# Redesigning a nanobody against a GNAT acetyltransferase

The target is a bacterial acetyltransferase (GNAT) family protein.

Target sequence: MLVNLAESDEQILECFPTIFQLRPHLNKDNFVEQVRRQQKDGYQLAFIKVDNQVVAVAGFFVSESLAHGKFLYVYDLVVDENVRSKGYGKHIFDWLLDYAKSKNCNVFRLDSGVQRFDAHRFYFTQRMKIASYHFSLSL

Starting nanobody, numbered sequentially along the chain: QLQLVESGGGLVQAGGSMRLSCAASGSISGLLMGWHRQAPGKQRELVAAISDKGSFVDDSVKGRFTISRDNTKNTVYLQMNSLKVEDTAVYYCARIEATMFIIRNYWGQGTQVTVSS

The two are predicted to dock like this:
Amino acid sequence: MLVNLAESDEQILECFPTIFQLRPHLNKDNFVEQVRRQQKDGYQLAFIKVDNQVVAVAGFFVSESLAHGKFLYVYDLVVDENVRSKGYGKHIFDWLLDYAKSKNCNVFRLDSGVQRFDAHRFYFTQRMKIASYHFSLSL
Amino acid sequence: QLQLVESGGGLVQAGGSMRLSCAASGSISGLLMGWHRQAPGKQRELVAAISDKGSFVDDSVKGRFTISRDNTKNTVYLQMNSLKVEDTAVYYCARIEATMFIIRNYWGQGTQVTVSS
């Protein structure tokens, strides 16, 4: 069970079927270009591939803020239904934690929608805490 | 709970066409809907998915299969052209509910598609 960073256009594109299920507004035709644009600001895709299929994907970046110092933020984290009970979600999550430590991050961060109870349950088992409320305004 | 009923399956000769329909018991507006298939001895696999804003079709059927939706009829379609024997499977309509960490599928009963040579 090996986690890899997506470095080639082909590897990025292989993540699309799984990412699209989480982000269904995305368009396959410009997905690689969008990921490459985000990568310029530190975004990376990590993935697990089994039997020639991407079964877990994490989209994340490492950055710095006045509030947190160096941190890793997870924008996207998704595991395919067919492998959900096989521990790939925990494996890619643990890989992200190790990656954050390897980059000397102080904080590991994500946001989760208030109605995502199963995801919240998982994050609490990882000893994460609710740190703040997320506010947004559509413009 | 949204109920999904597939129809349109059956026997077809290779090279032929078939259109599958998935009627939902309520609104599909704002929902991600998909078609999966399960061939004998294989895992169920995503074939196509469609939201209000975008769609995806698996590379194995690209150029042959088209997914569409009609929100006024609460129906999702899978147009299958140039059918091959390897397309033989049970086809399932799904509402796909994805959160960070978890994808859940809410399935219909499935419809058999059999492609004969």
């Amino acid at each position: 069970m090996l986690v890899n960073l997506a470095e080639s256009d082909e590897q990025i594109l292989e993540c699309f079927p799984t990412i699209f299920q989480l982000r269904p507004h995305l368009n396959k035709d410009n997905f690689v270009e969008q990921v490459r644009r985000q990568q310029k600001d530190g975004y990376q895709l990590a993935f697990i591939k089994v039997d020639n299929q991407v079964v877990a994907v994490a989209g994340f970046f490492v950055s710095e803020s006045l509030a947190h110092g160096k941190f890793l933020y997870v924008y996207d984290l998704v595991v395919d239904e067919n492998v959900r009970s096989k521990g790939y979600g925990k494996h890619i999550f643990d890989w992200l934690l190790d990656y954050a430590k390897s980059k000397n991050c102080n904080v590991f961060r994500l946001d989760s929608g208030v109605q995502r109870f199963d995801a919240h349950r998982f994050y609490f088992t990882q000893r994460m805490k609710i740190a703040s409320y997320h506010f947004s305004l559509s413009l | 709970q949204l109920q999904l009923v597939e129809s349109g399956g059956g026997l077809v000769q290779a090279g032929g066409s078939m259109r599958l329909s998935c009627a939902a018991s309520g609104s599909i507006s704002g929902l991600l809907m998909g078609w999966h298939r399960q061939a004998p001895g294989k895992q169920r696999e995503l074939v196509a998915a469609i939201s209000d804003k975008g769609s995806f079709v698996d590379d194995s059927v690209k150029g042959r299969f088209t997914i569409s939706r009609d929100n006024t009829k609460n129906t999702v379609y899978l147009q299958m052209n140039s059918l091959k024997v390897e397309d033989t499977a049970v086809y399932y309509c799904a509402r796909i509910e994805a959160t960070m960490f978890i994808i859940r599928n809410y399935w219909g009963q499935g419809t058999q598609v059999t492609v004969s040579s």

All structures and binding outcomes here are computed predictions, not measurements.

## Step 1: T99Y + F101N

Predicted binding is reduced, so the starting design stays. In the nanobody's CDR3 loop, Thr99 rests against target Arg116. Binder Phe101 forms a backbone hydrogen bond with target Leu77 and nestles among Leu77, Gly89 and Phe122. The variant cannot be placed reliably, but polar asparagine is probably a poor match for that greasy patch.

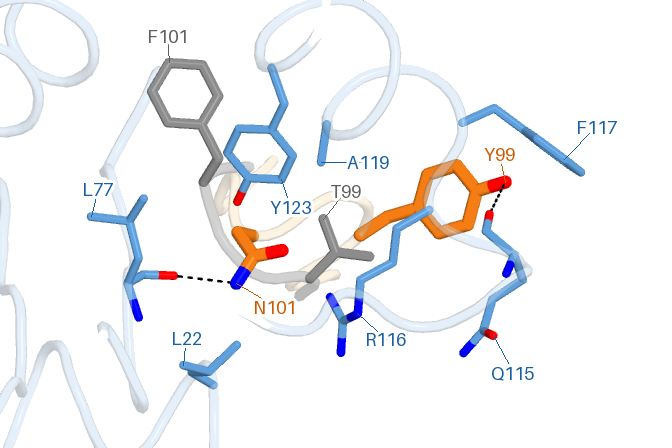
F101N and T99Y, with old side chains in gray, new ones in orange and target residues, including Leu77, Arg116 and Tyr123, in blue. Here and below, any dashes link polar atoms that lie close in one sampled model; the discussion ignores those that don't recur across predictions.

## Step 2: I96L + F101K

This pair ranks far lower than the start and is dropped. Binder Ile96 originally touches target Gln21, and the variant's contacts are uncertain. Leucine is a modest change of shape, so the likelier culprit is lysine's charge in the hydrophobic site of Phe101.

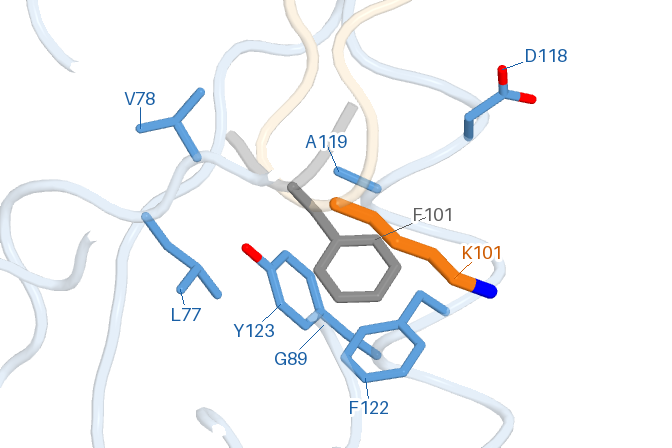
F101K beside target Leu77, Gly89 and Phe122.

## Step 3: S51G + F56M

Predicted binding is essentially unchanged, and the starting design is kept. In CDR2, glycine gives up Ser51's packing and hydrogen bond with target Pro24. Met56 covers the same target residues as the phenylalanine did: Phe16, Pro17 and Phe20. Unless the two effects cancel, the hydrogen bond seems dispensable and this helical patch accepts another hydrophobic side chain.

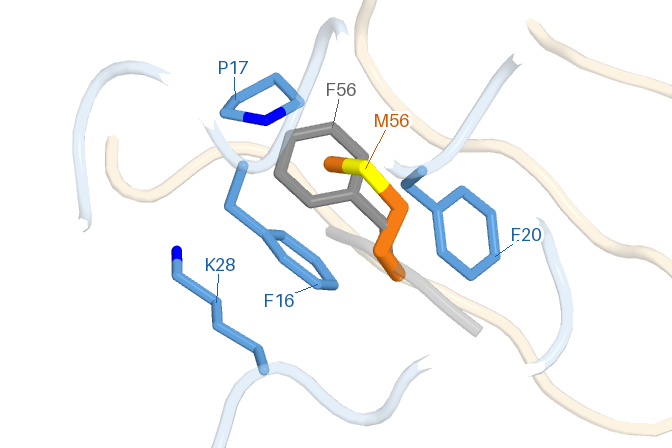
F56M with target Phe16, Pro17, Phe20 and Lys28.

## Step 4: S51E + S55A + T99L + F101R

Predicted affinity decreases sharply, and none of the four is retained. The replaced residues include binder Ser55, which only grazes target Phe20, and the well-packed Phe101. No dependable binding mode emerges. A charge at 101 is again a suspect, though glutamate near target Pro24 or leucine near Arg116 could contribute.

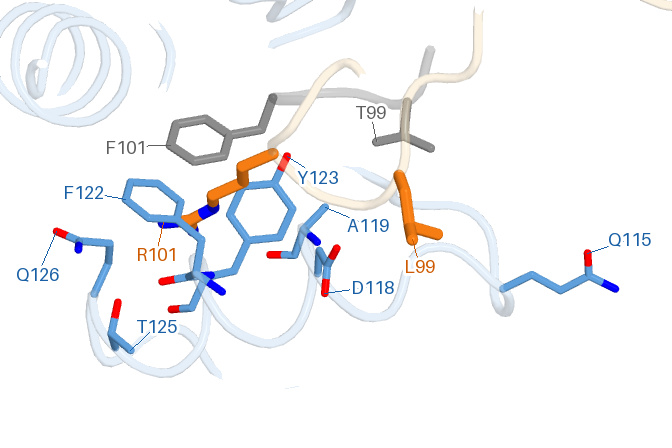
F101R and T99L laid onto the earlier design's pose, near target Asp118, Phe122 and Tyr123.

## Step 5: I96F + M100V

The variant is expected to be a much weaker binder and is discarded. Binder Met100 normally lies along the target strand from Val74 to Leu77. Short, branched valine may not reach it, and phenylalanine at 96 may crowd target Gln21, but the modelled complex is too uncertain to tell.

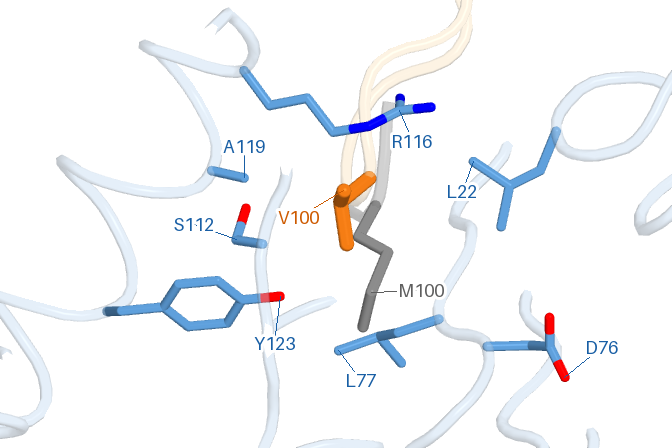
M100V among target Leu22, Asp76 and Leu77.

## Step 6: T99S + F101M + I102F + R104H

The modelled interaction gets stronger, making this the best design so far. Binder Ile102 hardly reached target Asp118, whereas Phe102 lies against Asp118, Ala119 and Phe122. Met101 preserves the old phenylalanine's contacts and adds target Tyr123. Ser99 stays against target Arg116, and His104 trades arginine's salt bridge with target Asp118 for a hydrogen bond. Fuller coverage of this target helix plausibly explains the gain, though no single substitution can take the credit.

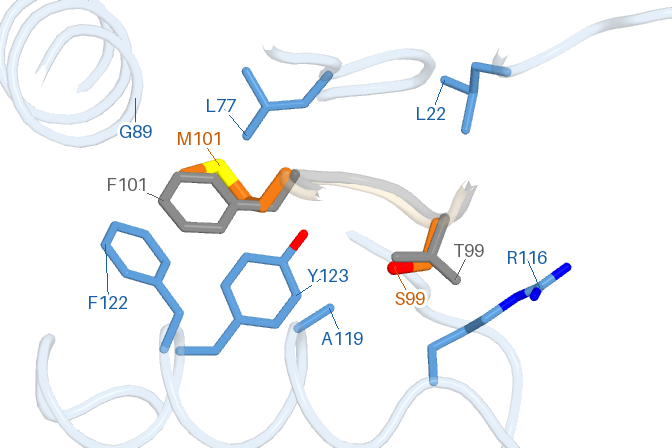
F101M and T99S with target Leu77, Arg116, Phe122 and Tyr123.

## Step 7: A49L + F102Y

Predicted affinity increases, and both substitutions are carried forward. Binder Leu49 extends alanine's contact with target Phe20 to Gln21, while binder Leu46 loses its own contact with that glutamine. Tyr102 keeps the ring against the target helix and also reaches target Arg84, a polar neighbor that may suit its hydroxyl.

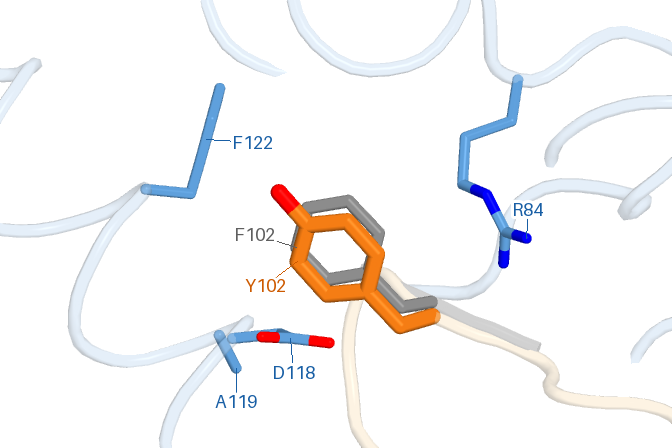
F102Y beside target Arg84, Asp118, Ala119 and Phe122.

## Step 8: E97M + I103E

Predicted binding is greatly reduced, so the step 7 design stands. There, binder Glu97 only brushes target Arg116, while Ile103 sits against target Gln21 and Val78 and makes a backbone hydrogen bond to Arg84. The variant has no trustworthy placement, but burying a carboxylate beside the valine would probably be costly.

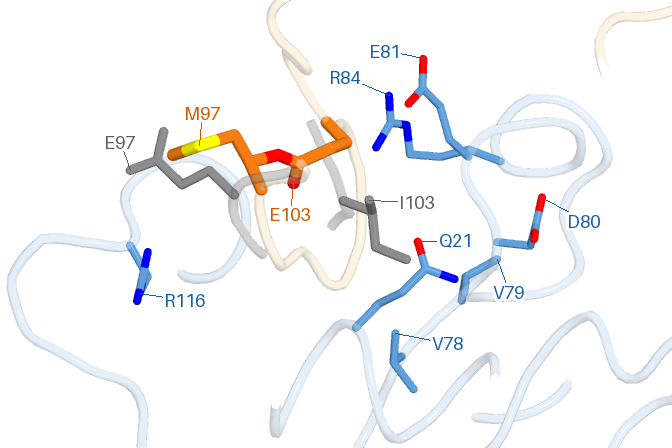
I103E and E97M laid onto the earlier design's pose, with target Gln21, Val78, Arg84 and Arg116.

## Step 9: G30S + L49A + M101S + N105G

This combination ranks far lower and is set aside, with its binding geometry unresolved. Binder Gly30 had no lasting target contact, but the other substitutions all shrink interface side chains: Leu49 on target Phe20 and Gln21, Met101 in the hydrophobic site, and Asn105, which hydrogen-bonds to target Glu81. Lost packing is a reasonable explanation.

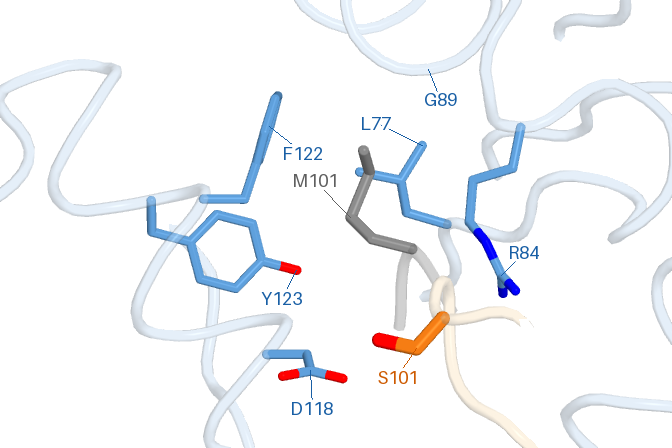
M101S laid onto the earlier design's pose, near target Leu77, Gly89 and Phe122.

## Step 10: H104W + N105S

Predicted binding is improved, giving a new best design so far. In the step 7 design, His104 only skims target Arg84 and Asp118. Trp104 presses against target Arg116 and Asp118, perhaps because its broad ring spans more surface. Ser105 holds target Glu81 through hydrogen bonds, now including a backbone one. Nearby, binder Met101 loses target Tyr123 but gains a backbone hydrogen bond with Val79.

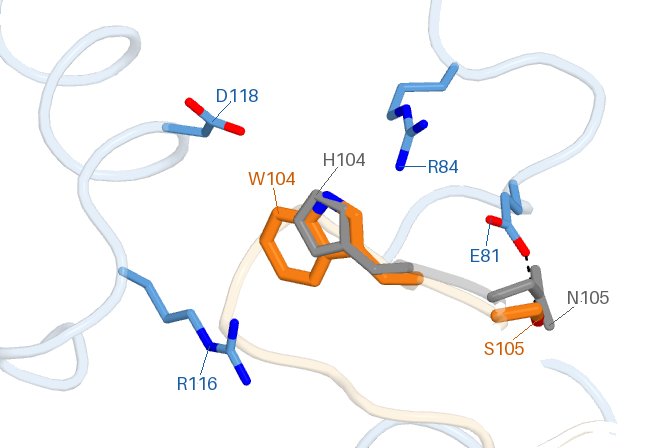
H104W and N105S with target Glu81, Arg84, Arg116 and Asp118.

## Step 11: S99R + Y102I

The modelled interaction gets much weaker, and the pair is rejected. Arg99 loses serine's contact with target Arg116, possibly through charge repulsion, and scarcely meets Asp118. Ile102 retains target Arg84 but gives up Asp118 and Ala119, consistent with an aromatic ring covering that surface better.

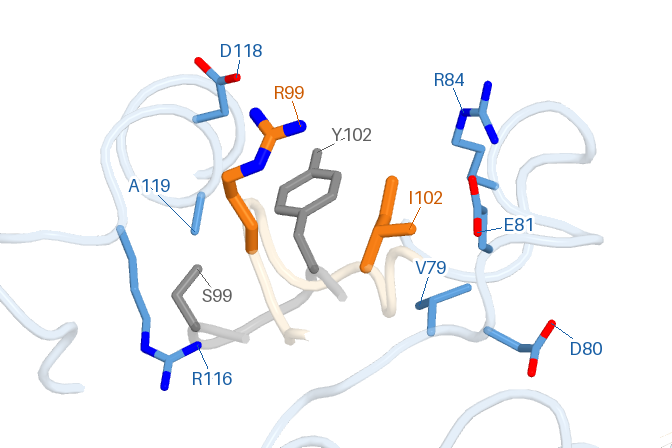
Y102I and S99R near target Arg84, Arg116, Asp118 and Ala119.

## Step 12: L32W + S51W + M101L + W104R

Predicted affinity decreases steeply, leaving the step 10 design in place. Binder Leu32 and Ser51 both sit against target Phe20 and Pro24, where two tryptophans may not fit. W104R removes the ring on target Arg116 and Asp118. With no reliable structure and so many changes, this says little about whether leucine alone would serve at 101.

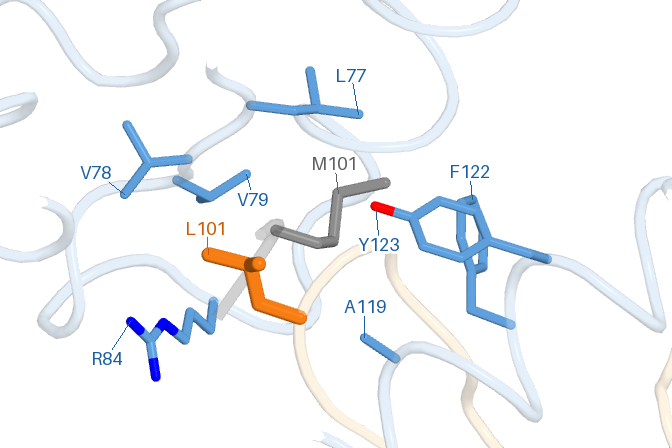
M101L among target Leu77, Val79, Phe122 and Tyr123.

## Step 13: S99V + W104N

The result is expected to be a weaker binder and is not kept. Val99 still touches target Arg116, as serine did. Asn104 gains a hydrogen bond to target Arg84 but loses tryptophan's packing on Arg116 and Asp118, which suggests that the polar contact does not repay the lost surface.

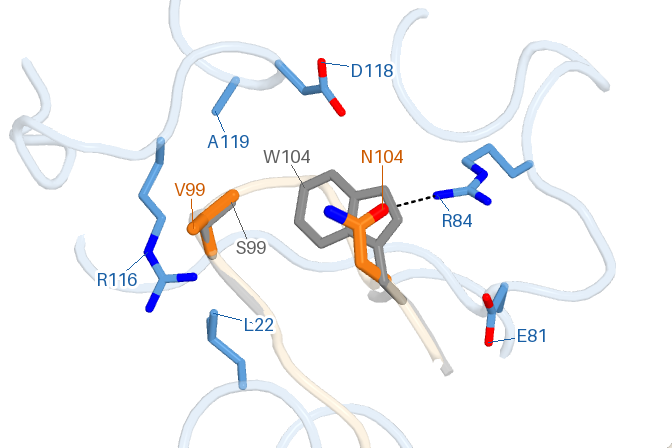
S99V and W104N with target Arg84, Arg116 and Asp118.

## Step 14: E97L + S99L

The double leucine variant ranks far lower and is dropped. In the best design so far, Glu97 forms a salt bridge with target Arg116, and Ser99 leans on the same residue. Neither leucine keeps a stable target contact. Binder Met100 also loses target Val74, Tyr75 and Asp76, so the disturbance appears to spread along the loop.

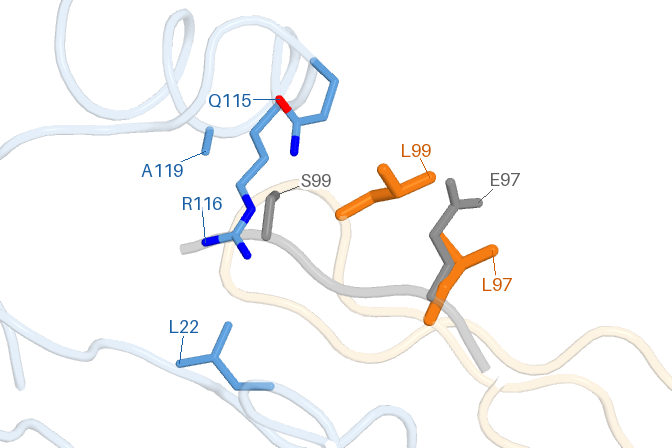
S99L and E97L near target Leu22, Gln115 and Arg116.

## Step 15: F56L + M100N + Y102N + S105Y

Predicted binding is strongly reduced, and all four are discarded. The nanobody shifts on the target. Asn100 exchanges methionine's strand packing for a backbone hydrogen bond with target Val78, while Asn102 makes only glancing contacts. Leu56 keeps the helical patch, and Tyr105 leaves target Glu81 for Gln21, Asp80, Asn82 and Val83. The packing lost at 100 and 102 seems the likeliest cause.

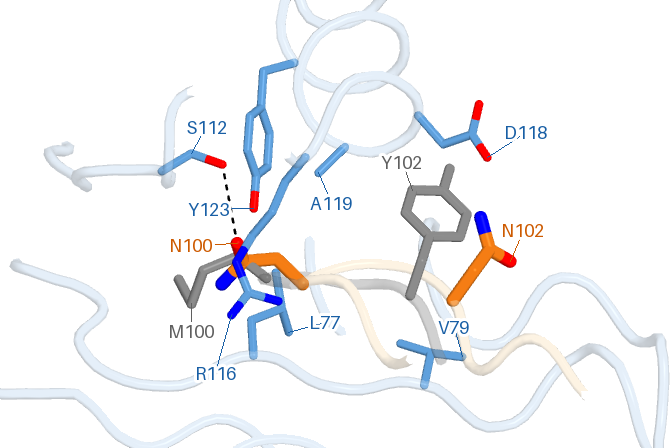
M100N and Y102N with target Leu77, Val79, Asp118 and Ala119.

## Step 16: E97D + M100R

The modelled interaction gets far weaker, so neither substitution is adopted. Asp97 keeps glutamate's charge but loses the salt bridge to target Arg116, perhaps for lack of reach. Arg100 leaves the target strand for a salt bridge with Asp118, and the nanobody moves, separating its Leu32 from target Pro24. The new charge pairing apparently cannot replace the original fit.

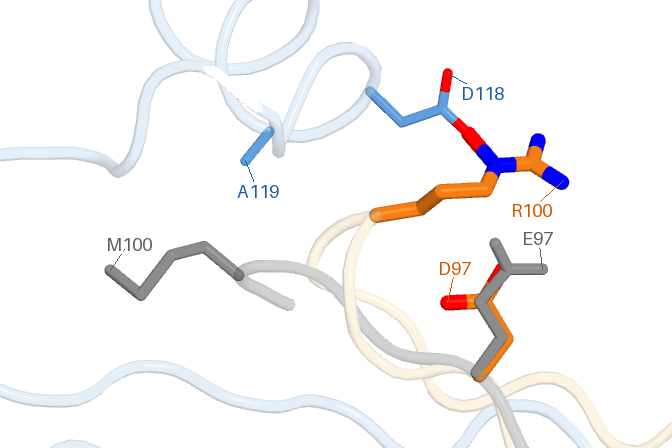
M100R and E97D with target Asp118 and Ala119, the old binder laid onto the new pose.

## The final design

The best design overall comes from step 10 and is expected to be a much stronger binder than the start. It carries A49L + T99S + F101M + I102Y + R104W + N105S.

Final sequence: QLQLVESGGGLVQAGGSMRLSCAASGSISGLLMGWHRQAPGKQRELVALISDKGSFVDDSVKGRFTISRDNTKNTVYLQMNSLKVEDTAVYYCARIEASMMYIWSYWGQGTQVTVSS

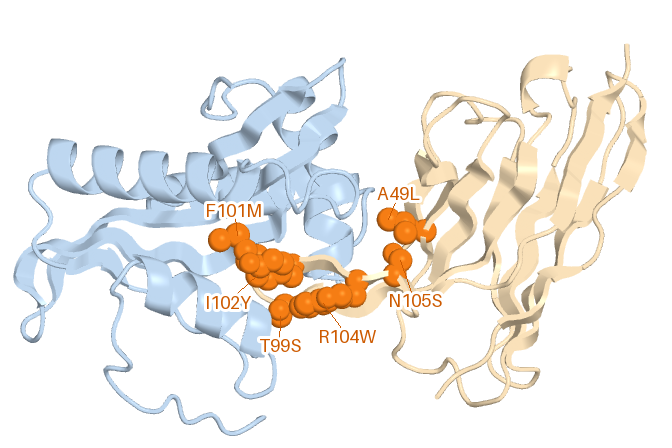
The final complex, with the target in pale blue, the binder in pale orange and side chains that differ from the start as orange spheres.

## What this target wants from a binder

The predictions favor a CDR3 with a hydrophobic center: Met100 along the target's Val74 to Leu77 strand, methionine or phenylalanine at 101 against target Leu77 and Phe122, and Ile103 on target Val78. Aromatic rings at binder positions 102 and 104 cover the surface around target Asp118. Polar residues flank this center, with Glu97 and a small Ser99 meeting target Arg116, and Ser105 hydrogen-bonding to target Glu81.

Outside CDR3, the favored design sets hydrophobic Leu32, Leu49 and Phe56 around target Phe20. Methionine appears tolerated at 56, and position 51 fares best when small.

The predictions disfavor combinations that put polar or charged side chains at 100 through 103, shorten Met100, enlarge 51 or 99, replace Glu97 or remove the rings at 102 and 104. Because every step changes several residues, these preferences are inferences from groups of substitutions.